# A nanobody against ribosomal protein uL18

The target is uL18, a protein of the large ribosomal subunit.

Target sequence: MAAKRLTGRLRRKRRVRQKVQGTEGRPRLTVYRSLNHIYAQVINDRTGQTLAAASTLSKELQGKLKATGNSGAAQAVGELVAQKALERGIKKVVFDRNGFLYHGRIKKLAEAARQKGLEF

Starting nanobody: QVQLVESGGGMVQPGGSLRLSCAASGFTFSSYFMSWVRRAPGKGPEWVSVINENGRFTSYADSVEGRFTISRDNAKNTLYLQMNSLKPEDTALYYCAREPNSESEKGKSYWGQGTQVTVSS

In silico complex, binder last:
């Protein structure tokens, strides 16, 4: 009895806590937010390679943003990262909020990336 | 007072490597995102890379992705930039910069005197 119950509990504990991970055909779109900036990256988790990246610090967005900490900036970052991913033939991704709520700037970034053509 | 002192620059041939260091003092280093910014002759500042407080998040400009690696040692209050496969266009004065982490710091930039990196034959 005790051994069976312990084994079952250990098996449930060992039931893998896997982070959201991208695959070769479907890399991971992850986001990160600081006080003044939002970052988006498309990552091949198998190799650790960043396939596309955009942020409010990207040179493509220099001079085009009124502010870096609002929804408009998040939209621009979402559009840019999607554009870069699509240029490399990446259309399908797995979205990873990186612990941030799907709300506000994170949501705006994701919606813009979808509207630009990324699927997730 | 905030002090950032860069070192490790020098002259290298194309394809070479350098490791830059930035010694930080006068603030709680582990509470700040840190950046590398470079300024090539006759050009404005170009953001190179950023790292968050604990080093788990990093991001790079497209021009250096895959060649440069940012890291930090919070116990030593030191920021690093490992630069591999250097190209002539990487020639610049490299600055360590502290990102703002409160509203009162917005619009302020703290960066050091820079360290010169020259990549030429």

The site centres on target strands carrying Tyr32, Tyr39, Gln41 and Ala53, bordered by a loop running from Ser34 to His37. The nanobody meets it through its first two binding loops, CDR1 and CDR2, and nearby framework. Numbering is sequential along each chain and follows no antibody scheme.

All structures and binding outcomes here are computed, not measured. Each design is made from, and compared with, the working design, meaning the best so far.

## CDR2 against the target's tyrosines

Design 1 changes phenylalanine 57 to tryptophan and proline 100 to threonine. Binder Phe57 rests against target Tyr32 and Tyr39, while Pro100, in CDR3, grazes target Leu35 and Asn36. These loop replacements greatly weaken predicted binding. No reliable complex emerges, so there are no new contacts to explain the loss.

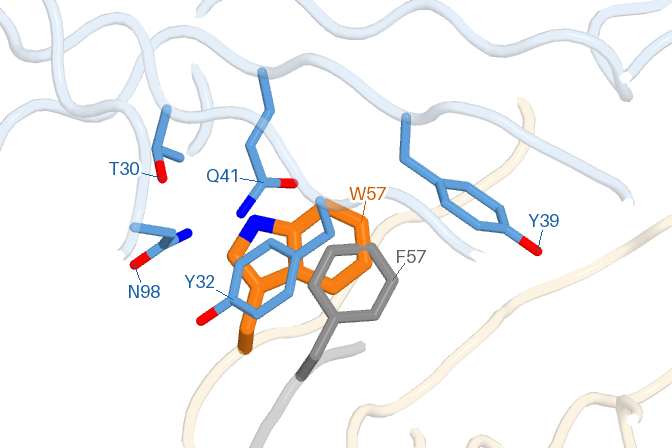
Phenylalanine 57 to tryptophan, with the old side chain gray, the new one orange, and target residues, including Tyr32, Tyr39 and Gln41, blue. The close-ups each come from a single predicted structure, whose polar contacts are dashed; some don't hold up in repeat predictions, and the text doesn't count them.

Design 2 pairs valine 50 to phenylalanine with phenylalanine 57 to tryptophan. Both original CDR2 residues touch target Tyr39, and binder Phe57 also meets target Tyr32. In terms of predicted binding, this is a large step backward. The nanobody's placement is uncertain; enlarging both side chains may crowd the tyrosines.

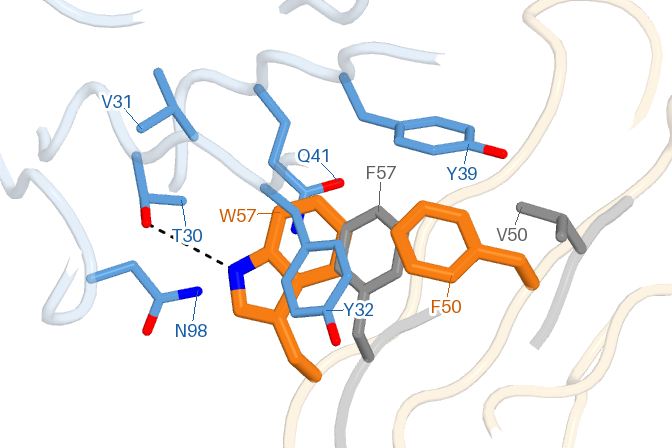
Valine 50 to phenylalanine and phenylalanine 57 to tryptophan, beside target Tyr32, Tyr39 and Gln41.

Design 3 combines phenylalanine 57 to tryptophan, over the same tyrosines, with serine 109 to phenylalanine, at a CDR3 position lacking any lasting contact. Evaluated computationally, the pair hurts binding badly. Again the complex cannot be modelled with confidence, and suspicion falls on the recurring tryptophan.

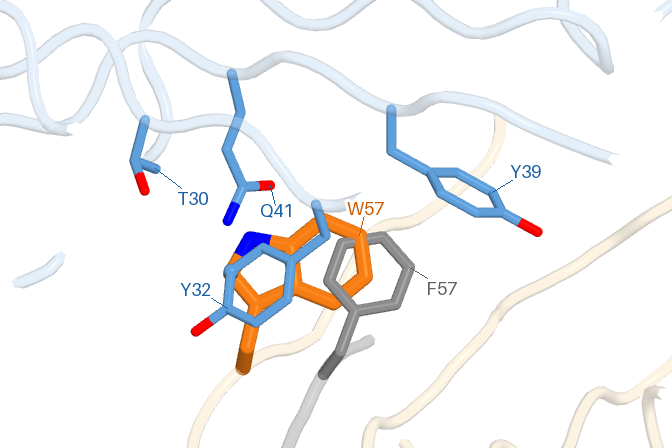
Phenylalanine 57 to tryptophan, with target Thr30, Tyr32, Tyr39 and Gln41.

Design 4 joins phenylalanine 57 to tryptophan with threonine 58 to serine. Binder Thr58, next to the ring that covers the tyrosines, makes a backbone hydrogen bond to target Gln41. Upon these replacements, the complex is predicted to form less readily.

Binder Ser58 keeps the backbone bond, Trp57 retains the tyrosine contacts and hydrogen-bonds to target Gln41, and binder Lys106 reaches target Leu35. These contacts do not explain the decline. The starting nanobody remains the working design.

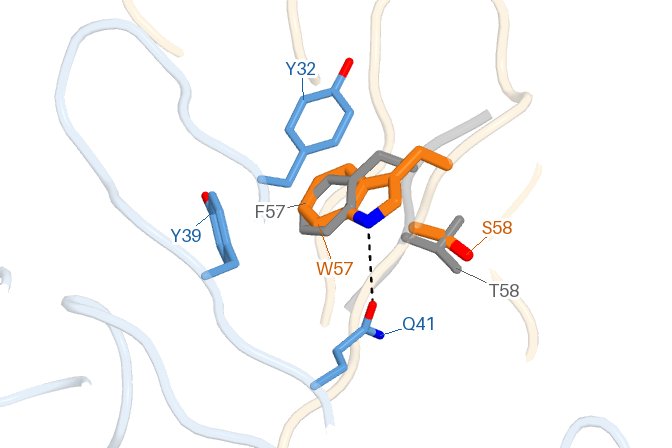
Phenylalanine 57 to tryptophan and threonine 58 to serine, with target Tyr32, Tyr39 and Gln41.

## Around target Tyr32 and Gln41

Design 5 changes phenylalanine 33 to asparagine in CDR1 and serine 59 to histidine in CDR2. Binder Phe33 lies against target Tyr32 and Ser34, and binder Ser59 against target Tyr39. Predicted binding goes up, and this becomes the working design.

The new Asn33 hydrogen-bonds to target Tyr32, while binder Asn52 loses its bond there. The new His59 spans target Tyr39, Gln41 and Ala53 and hydrogen-bonds to Gln41; binder Lys106 also meets target Leu35. A ring with polar nitrogens plausibly suits this partly aromatic, partly polar surface, though either replacement could account for the gain.

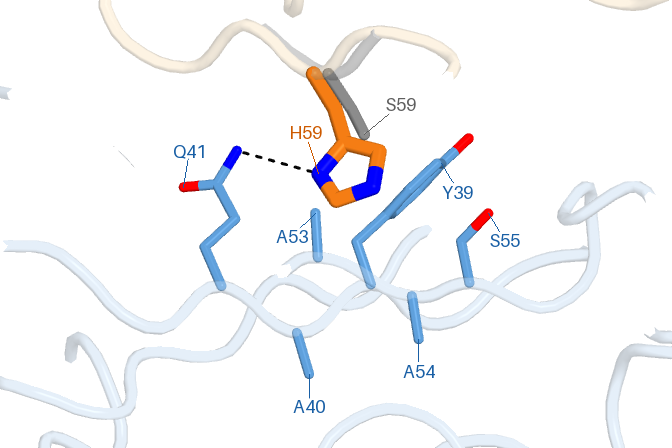
Serine 59 to histidine, with target Tyr39, Gln41, Ala53 and Ala54.

Design 6 changes asparagine 33 to valine and histidine 59 to leucine. The old side chains hydrogen-bond to target Tyr32 and Gln41, respectively. These nonpolar replacements weaken predicted binding.

Both new residues touch the same neighbours, but neither side chain can hydrogen-bond. That loss probably outweighs new contacts from binder Phe57 to target Val31 and from binder Glu99 to target Ser34.

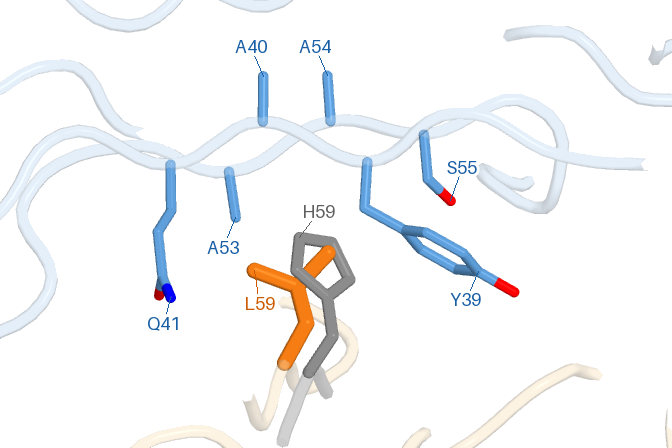
Histidine 59 to leucine, with target Tyr39, Gln41 and Ala53.

Design 7 changes threonine 58 to isoleucine and proline 100 to valine. Binder Thr58 has its backbone bond to target Gln41, and binder Pro100 now leans on target Leu35. For modelled binding, this is a step back from the working design.

The backbone bond survives, and another appears between binder Pro45 and target Gln62, but the new Val100 only brushes target Leu35 and Asn36. Losing proline's rigidity may loosen CDR3, although the isoleucine could also contribute.

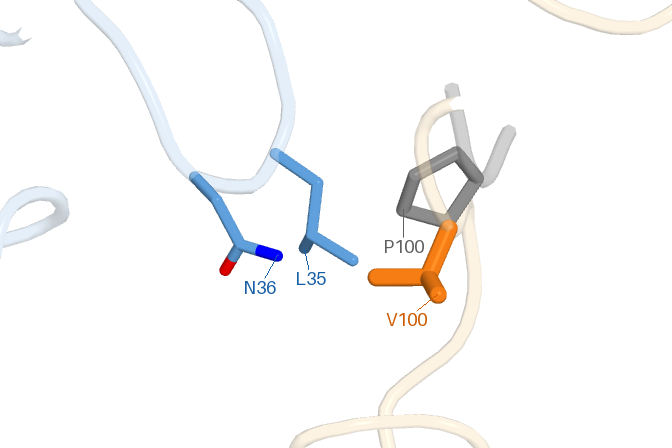
Proline 100 to valine, beside target Leu35 and Asn36.

Design 8 changes asparagine 52 to aspartate and asparagine 101 to serine. Binder Asn52 sits against target Tyr32, while binder Asn101 scarcely reaches target Leu35. In the computed evaluation, the pair hurts binding severely. No dependable structure results. A negative charge beside the tyrosine ring and binder Glu53 may be costly, but that is conjecture.

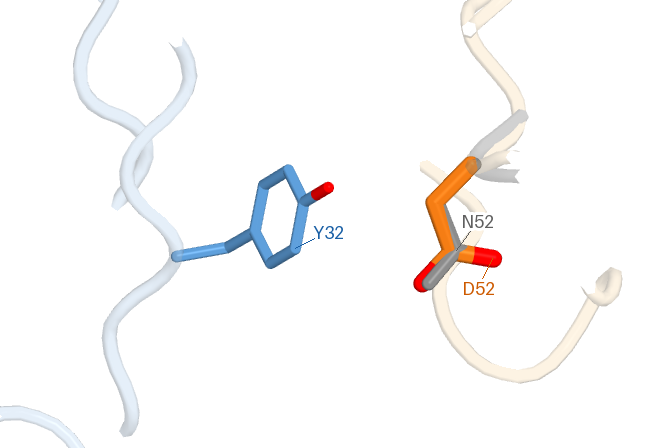
Asparagine 52 to aspartate, laid onto the working design's pose beside target Tyr32.

## The aromatic centre of the interface

Design 9 changes valine 50 to phenylalanine and asparagine 52 to serine. These CDR2 residues touch target Tyr39 and Tyr32, respectively. With both replacements, the complex is predicted to form more readily, and they are carried forward.

The new Phe50 bridges both tyrosines, and Ser52 stays against target Tyr32. Binder Asn33 now also presses on that ring, and binder Phe57 reaches target Val31. Since Phe50 fares badly alongside Trp57 in design 2, its value probably depends on its neighbours; the smaller serine may leave it room.

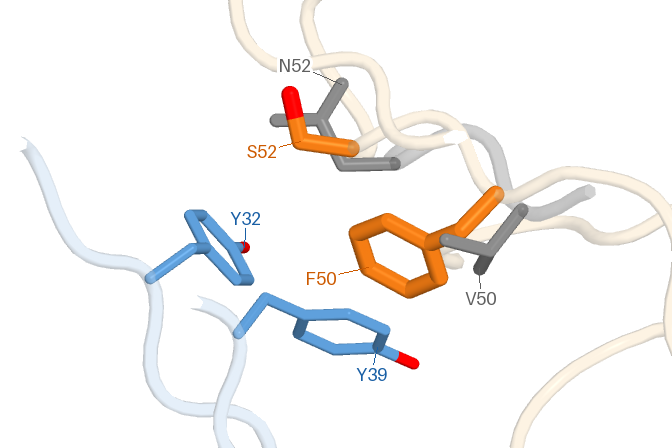
Valine 50 to phenylalanine and asparagine 52 to serine, with target Tyr32 and Tyr39.

Design 10 changes phenylalanine 50 to tyrosine and asparagine 101 to histidine. Binder Phe50 contacts both target tyrosines, whereas binder Asn101 only skims target Leu35. Predicted binding goes down sharply. No trustworthy arrangement emerges. Burying an added hydroxyl without a partner could be expensive, but the histidine's effect cannot be separated out.

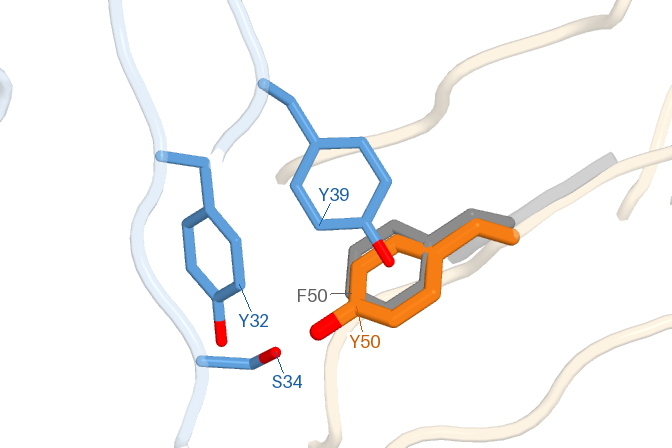
Phenylalanine 50 to tyrosine, with target Tyr32, Ser34 and Tyr39.

Design 11 changes asparagine 33 to aspartate and returns phenylalanine 50 to valine. Both old residues touch target Tyr32, the asparagine also hydrogen-bonding to it and the phenylalanine extending to target Tyr39. These CDR1 and CDR2 replacements weaken modelled binding.

The aspartate preserves the asparagine's contacts, but the valine reaches only target Tyr39. Binder Glu53 loses a hydrogen bond to target Tyr32, and binder Phe57 leaves target Val31. Thinner aromatic packing is a likely cause, possibly compounded by the new charge.

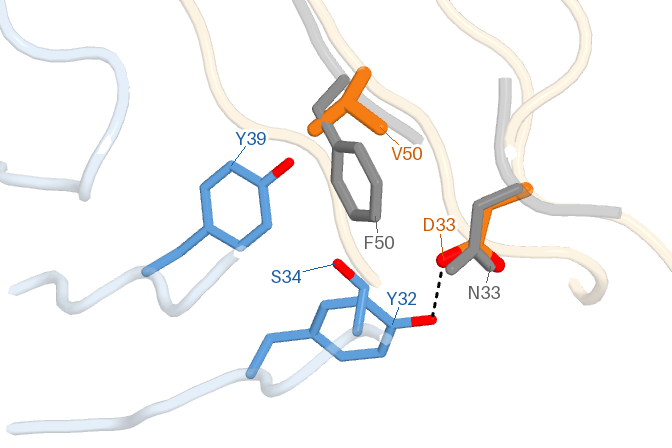
Asparagine 33 to aspartate and phenylalanine 50 to valine, with target Tyr32, Ser34 and Tyr39.

Design 12 changes phenylalanine 57 to isoleucine and proline 100 to leucine. Binder Phe57 covers target Val31, Tyr32, Tyr39 and Gln41, and binder Pro100 meets target Leu35. In predicted binding, this falls far behind the working design. The binding geometry is unresolved; a branched side chain may be a poor substitute for a broad, flat ring.

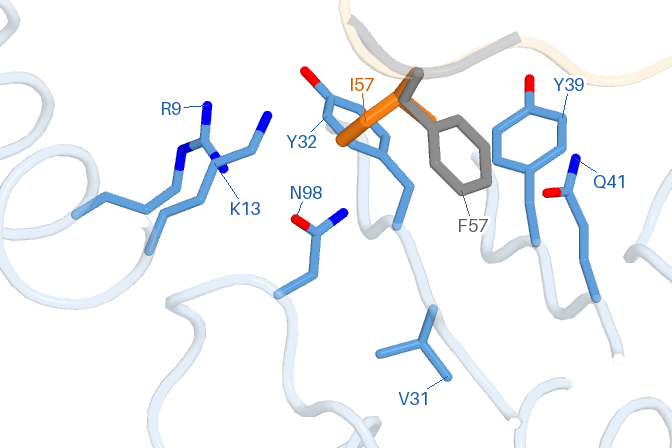
Phenylalanine 57 to isoleucine, laid onto the working design's pose near target Val31, Tyr32, Tyr39 and Gln41.

Design 13 changes phenylalanine 50 to tryptophan and histidine 59 to methionine. Binder Phe50 bridges the tyrosines, while binder His59 lies across target Tyr39, Gln41 and Ala53, hydrogen-bonded to the glutamine. When binding is modelled, the pair hurts it greatly.

The tryptophan adds a hydrogen bond to target Tyr39, the methionine reaches target Ala54, and binder Glu99 bonds to target Ser34 and Tyr39. However, the histidine's hydrogen bond is gone, binder Phe57 leaves target Tyr39 and Gln41, and binder Glu65 leaves target Thr50. The larger ring may gain its contact by displacing a neighbour.

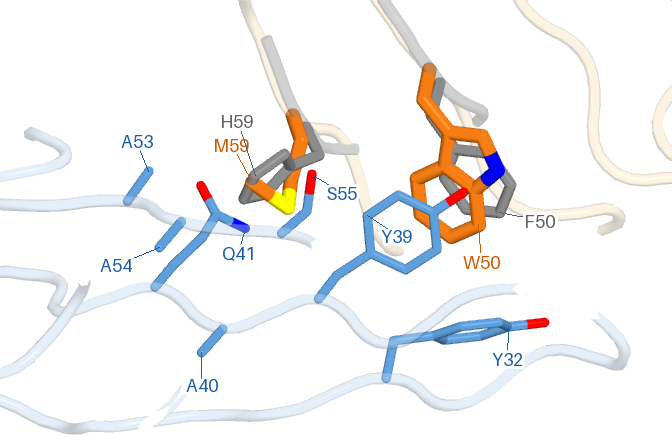
Phenylalanine 50 to tryptophan and histidine 59 to methionine, with target Tyr32, Tyr39, Gln41 and Ala54.

Design 14 changes phenylalanine 50 to leucine and phenylalanine 57 to leucine. Both rings rest on target Tyr32 and Tyr39. After these replacements, the complex is expected to form far less readily. No convincing placement is found, which suggests that hydrophobicity without aromatic shape is not enough here.

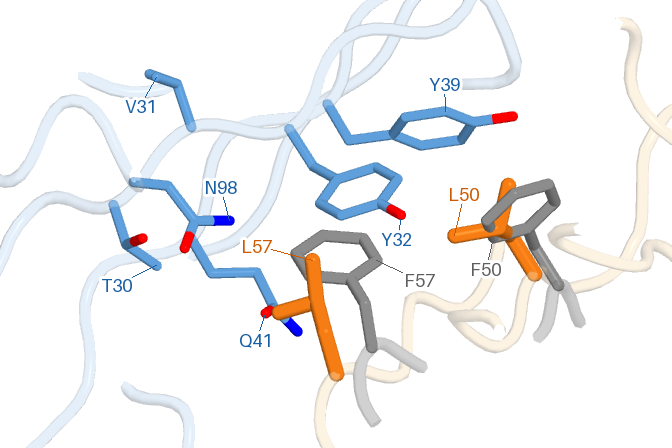
Phenylalanines 50 and 57 to leucine, with target Val31, Tyr32, Tyr39 and Gln41.

## CDR3 and the target's loop

Design 15 changes serine 52 to glycine and proline 100 to leucine. The old residues contact target Tyr32 and Leu35, respectively. Computed binding drops steeply.

Both contacts become glancing. Binder Glu53 loses its bond to target Tyr32 and binder Lys106 leaves target Leu35, although binder Glu99 gains hydrogen bonds to target Ser34 and Tyr39. Both replacements allow more backbone motion, which may unsettle the loops.

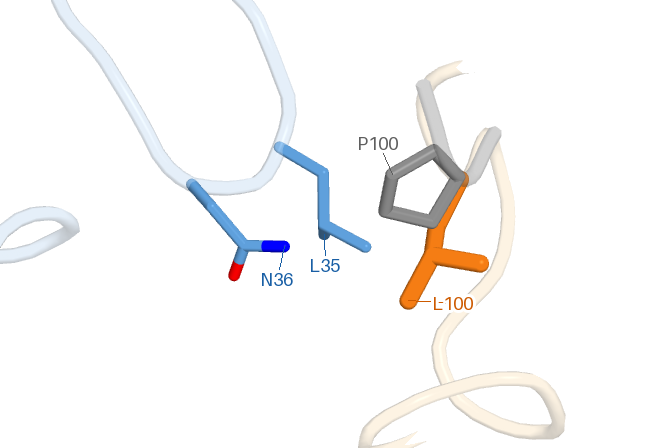
Proline 100 to leucine, beside target Leu35 and Asn36.

Design 16 changes glutamate 105 to arginine and serine 109 to phenylalanine. Neither old residue touches the target consistently. These CDR3 replacements strengthen predicted binding and enter the working design.

The new Phe109 settles against target His37, and binder Glu99 hydrogen-bonds to target Ser34 and Tyr39. Binder Pro100 and Lys106 give up their packing against target Leu35, and binder Glu53 its bond to target Tyr32. The added ring may anchor CDR3, though it does not rescue Trp57 in design 3. Binder Arg105 makes no persistent contact, but its reversed charge could still matter.

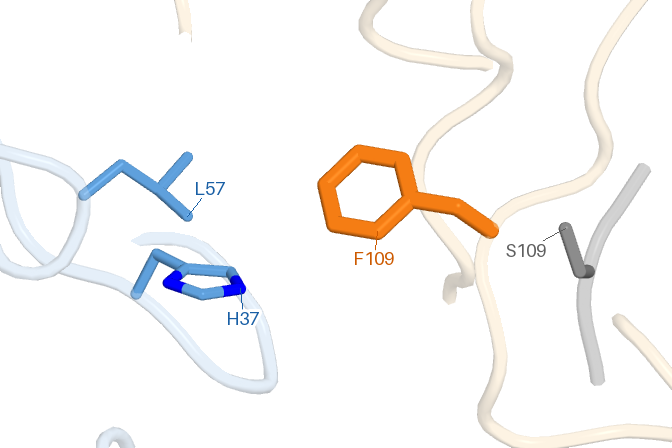
Serine 109 to phenylalanine, with target His37 and Leu57.

## CDR2 along the target's strands

Design 17 changes phenylalanine 50 to tryptophan and arginine 56 to tryptophan. Binder Phe50 spans the tyrosines, and binder Arg56 just grazes target Lys13. In terms of expected binding, this is a major step backward. The modelled complex is too uncertain to interpret, though the result agrees with design 13 in suggesting that tryptophan is too bulky at position 50.

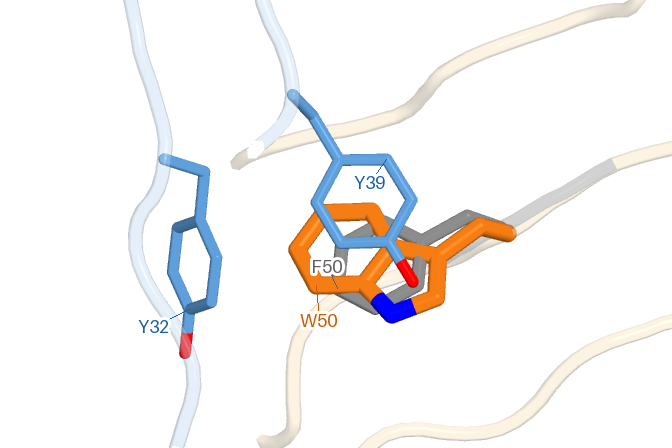
Phenylalanine 50 to tryptophan, laid onto the working design's pose beside target Tyr32 and Tyr39.

Design 18 changes serine 52 to glycine and histidine 59 to serine. Binder Ser52 touches target Tyr32. Binder His59 now covers target Tyr39, Ala40, Gln41, Ala53 and Ala54, hydrogen-bonding to Gln41 and the backbone of Ala54. On evaluation, the pair hurts predicted binding heavily. No reliable structure emerges; serine is probably too short to span the histidine's patch, and glycine may loosen CDR2.

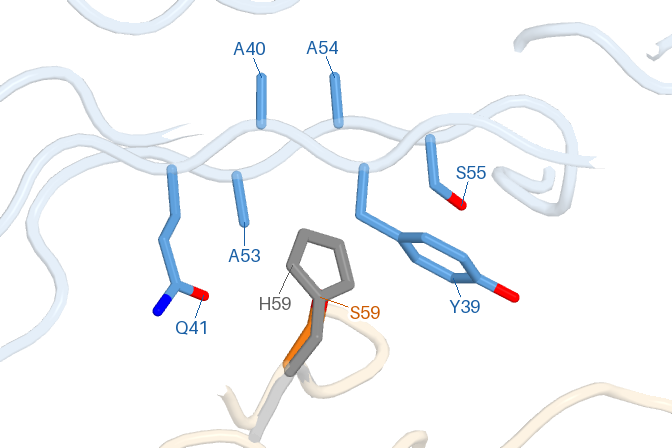
Histidine 59 to serine, with target Tyr39, Ala40, Gln41, Ala53 and Ala54.

## The whole interface

Design 16 is the best overall, with a confidently modelled interface and far better predicted binding than the starting nanobody. It carries Asn33 and His59 from design 5, Phe50 and Ser52 from design 9, and its own Arg105 and Phe109.

Final sequence: QVQLVESGGGMVQPGGSLRLSCAASGFTFSSYNMSWVRRAPGKGPEWVSFISENGRFTHYADSVEGRFTISRDNAKNTLYLQMNSLKPEDTALYYCAREPNSESRKGKFYWGQGTQVTVSS

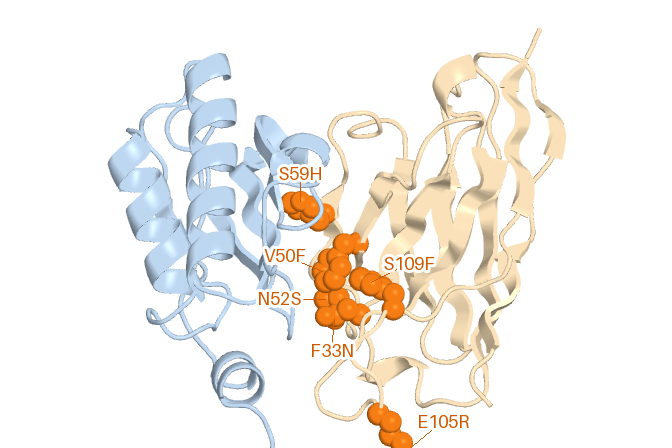
The final complex, with the target pale blue, the binder pale orange, and side chains that differ from the start as orange spheres.

Because the replacements come in pairs, preferences at single positions are inferences. At the centre, the predictions favor phenylalanine at binder positions 50 and 57, over target Tyr32 and Tyr39, and histidine at binder position 59, combining packing with hydrogen bonds to target Gln41 and Ala54. Beside target Tyr32, they favor small, neutral, polar side chains such as binder Asn33 and Ser52.

At the edge, the favored design sets binder Phe109 against target His37, with binder Glu99 bonded to target Ser34 and Tyr39, though those bonds also occur in poorer designs. It retains binder Trp47 against target Leu57, the backbone bond from binder Thr58 to target Gln41, and the salt bridge from binder Asp62 to target Lys84.

In the binder, the predictions disfavor designs with tryptophan or aliphatic residues at 50 or 57, tyrosine at 50, glycine or aspartate at 52, or replacements for His59 or Pro100. Overall, they favor rings of the size this surface accommodates, flanked by hydrogen-bonding groups, over added bulk or hydrophobicity alone.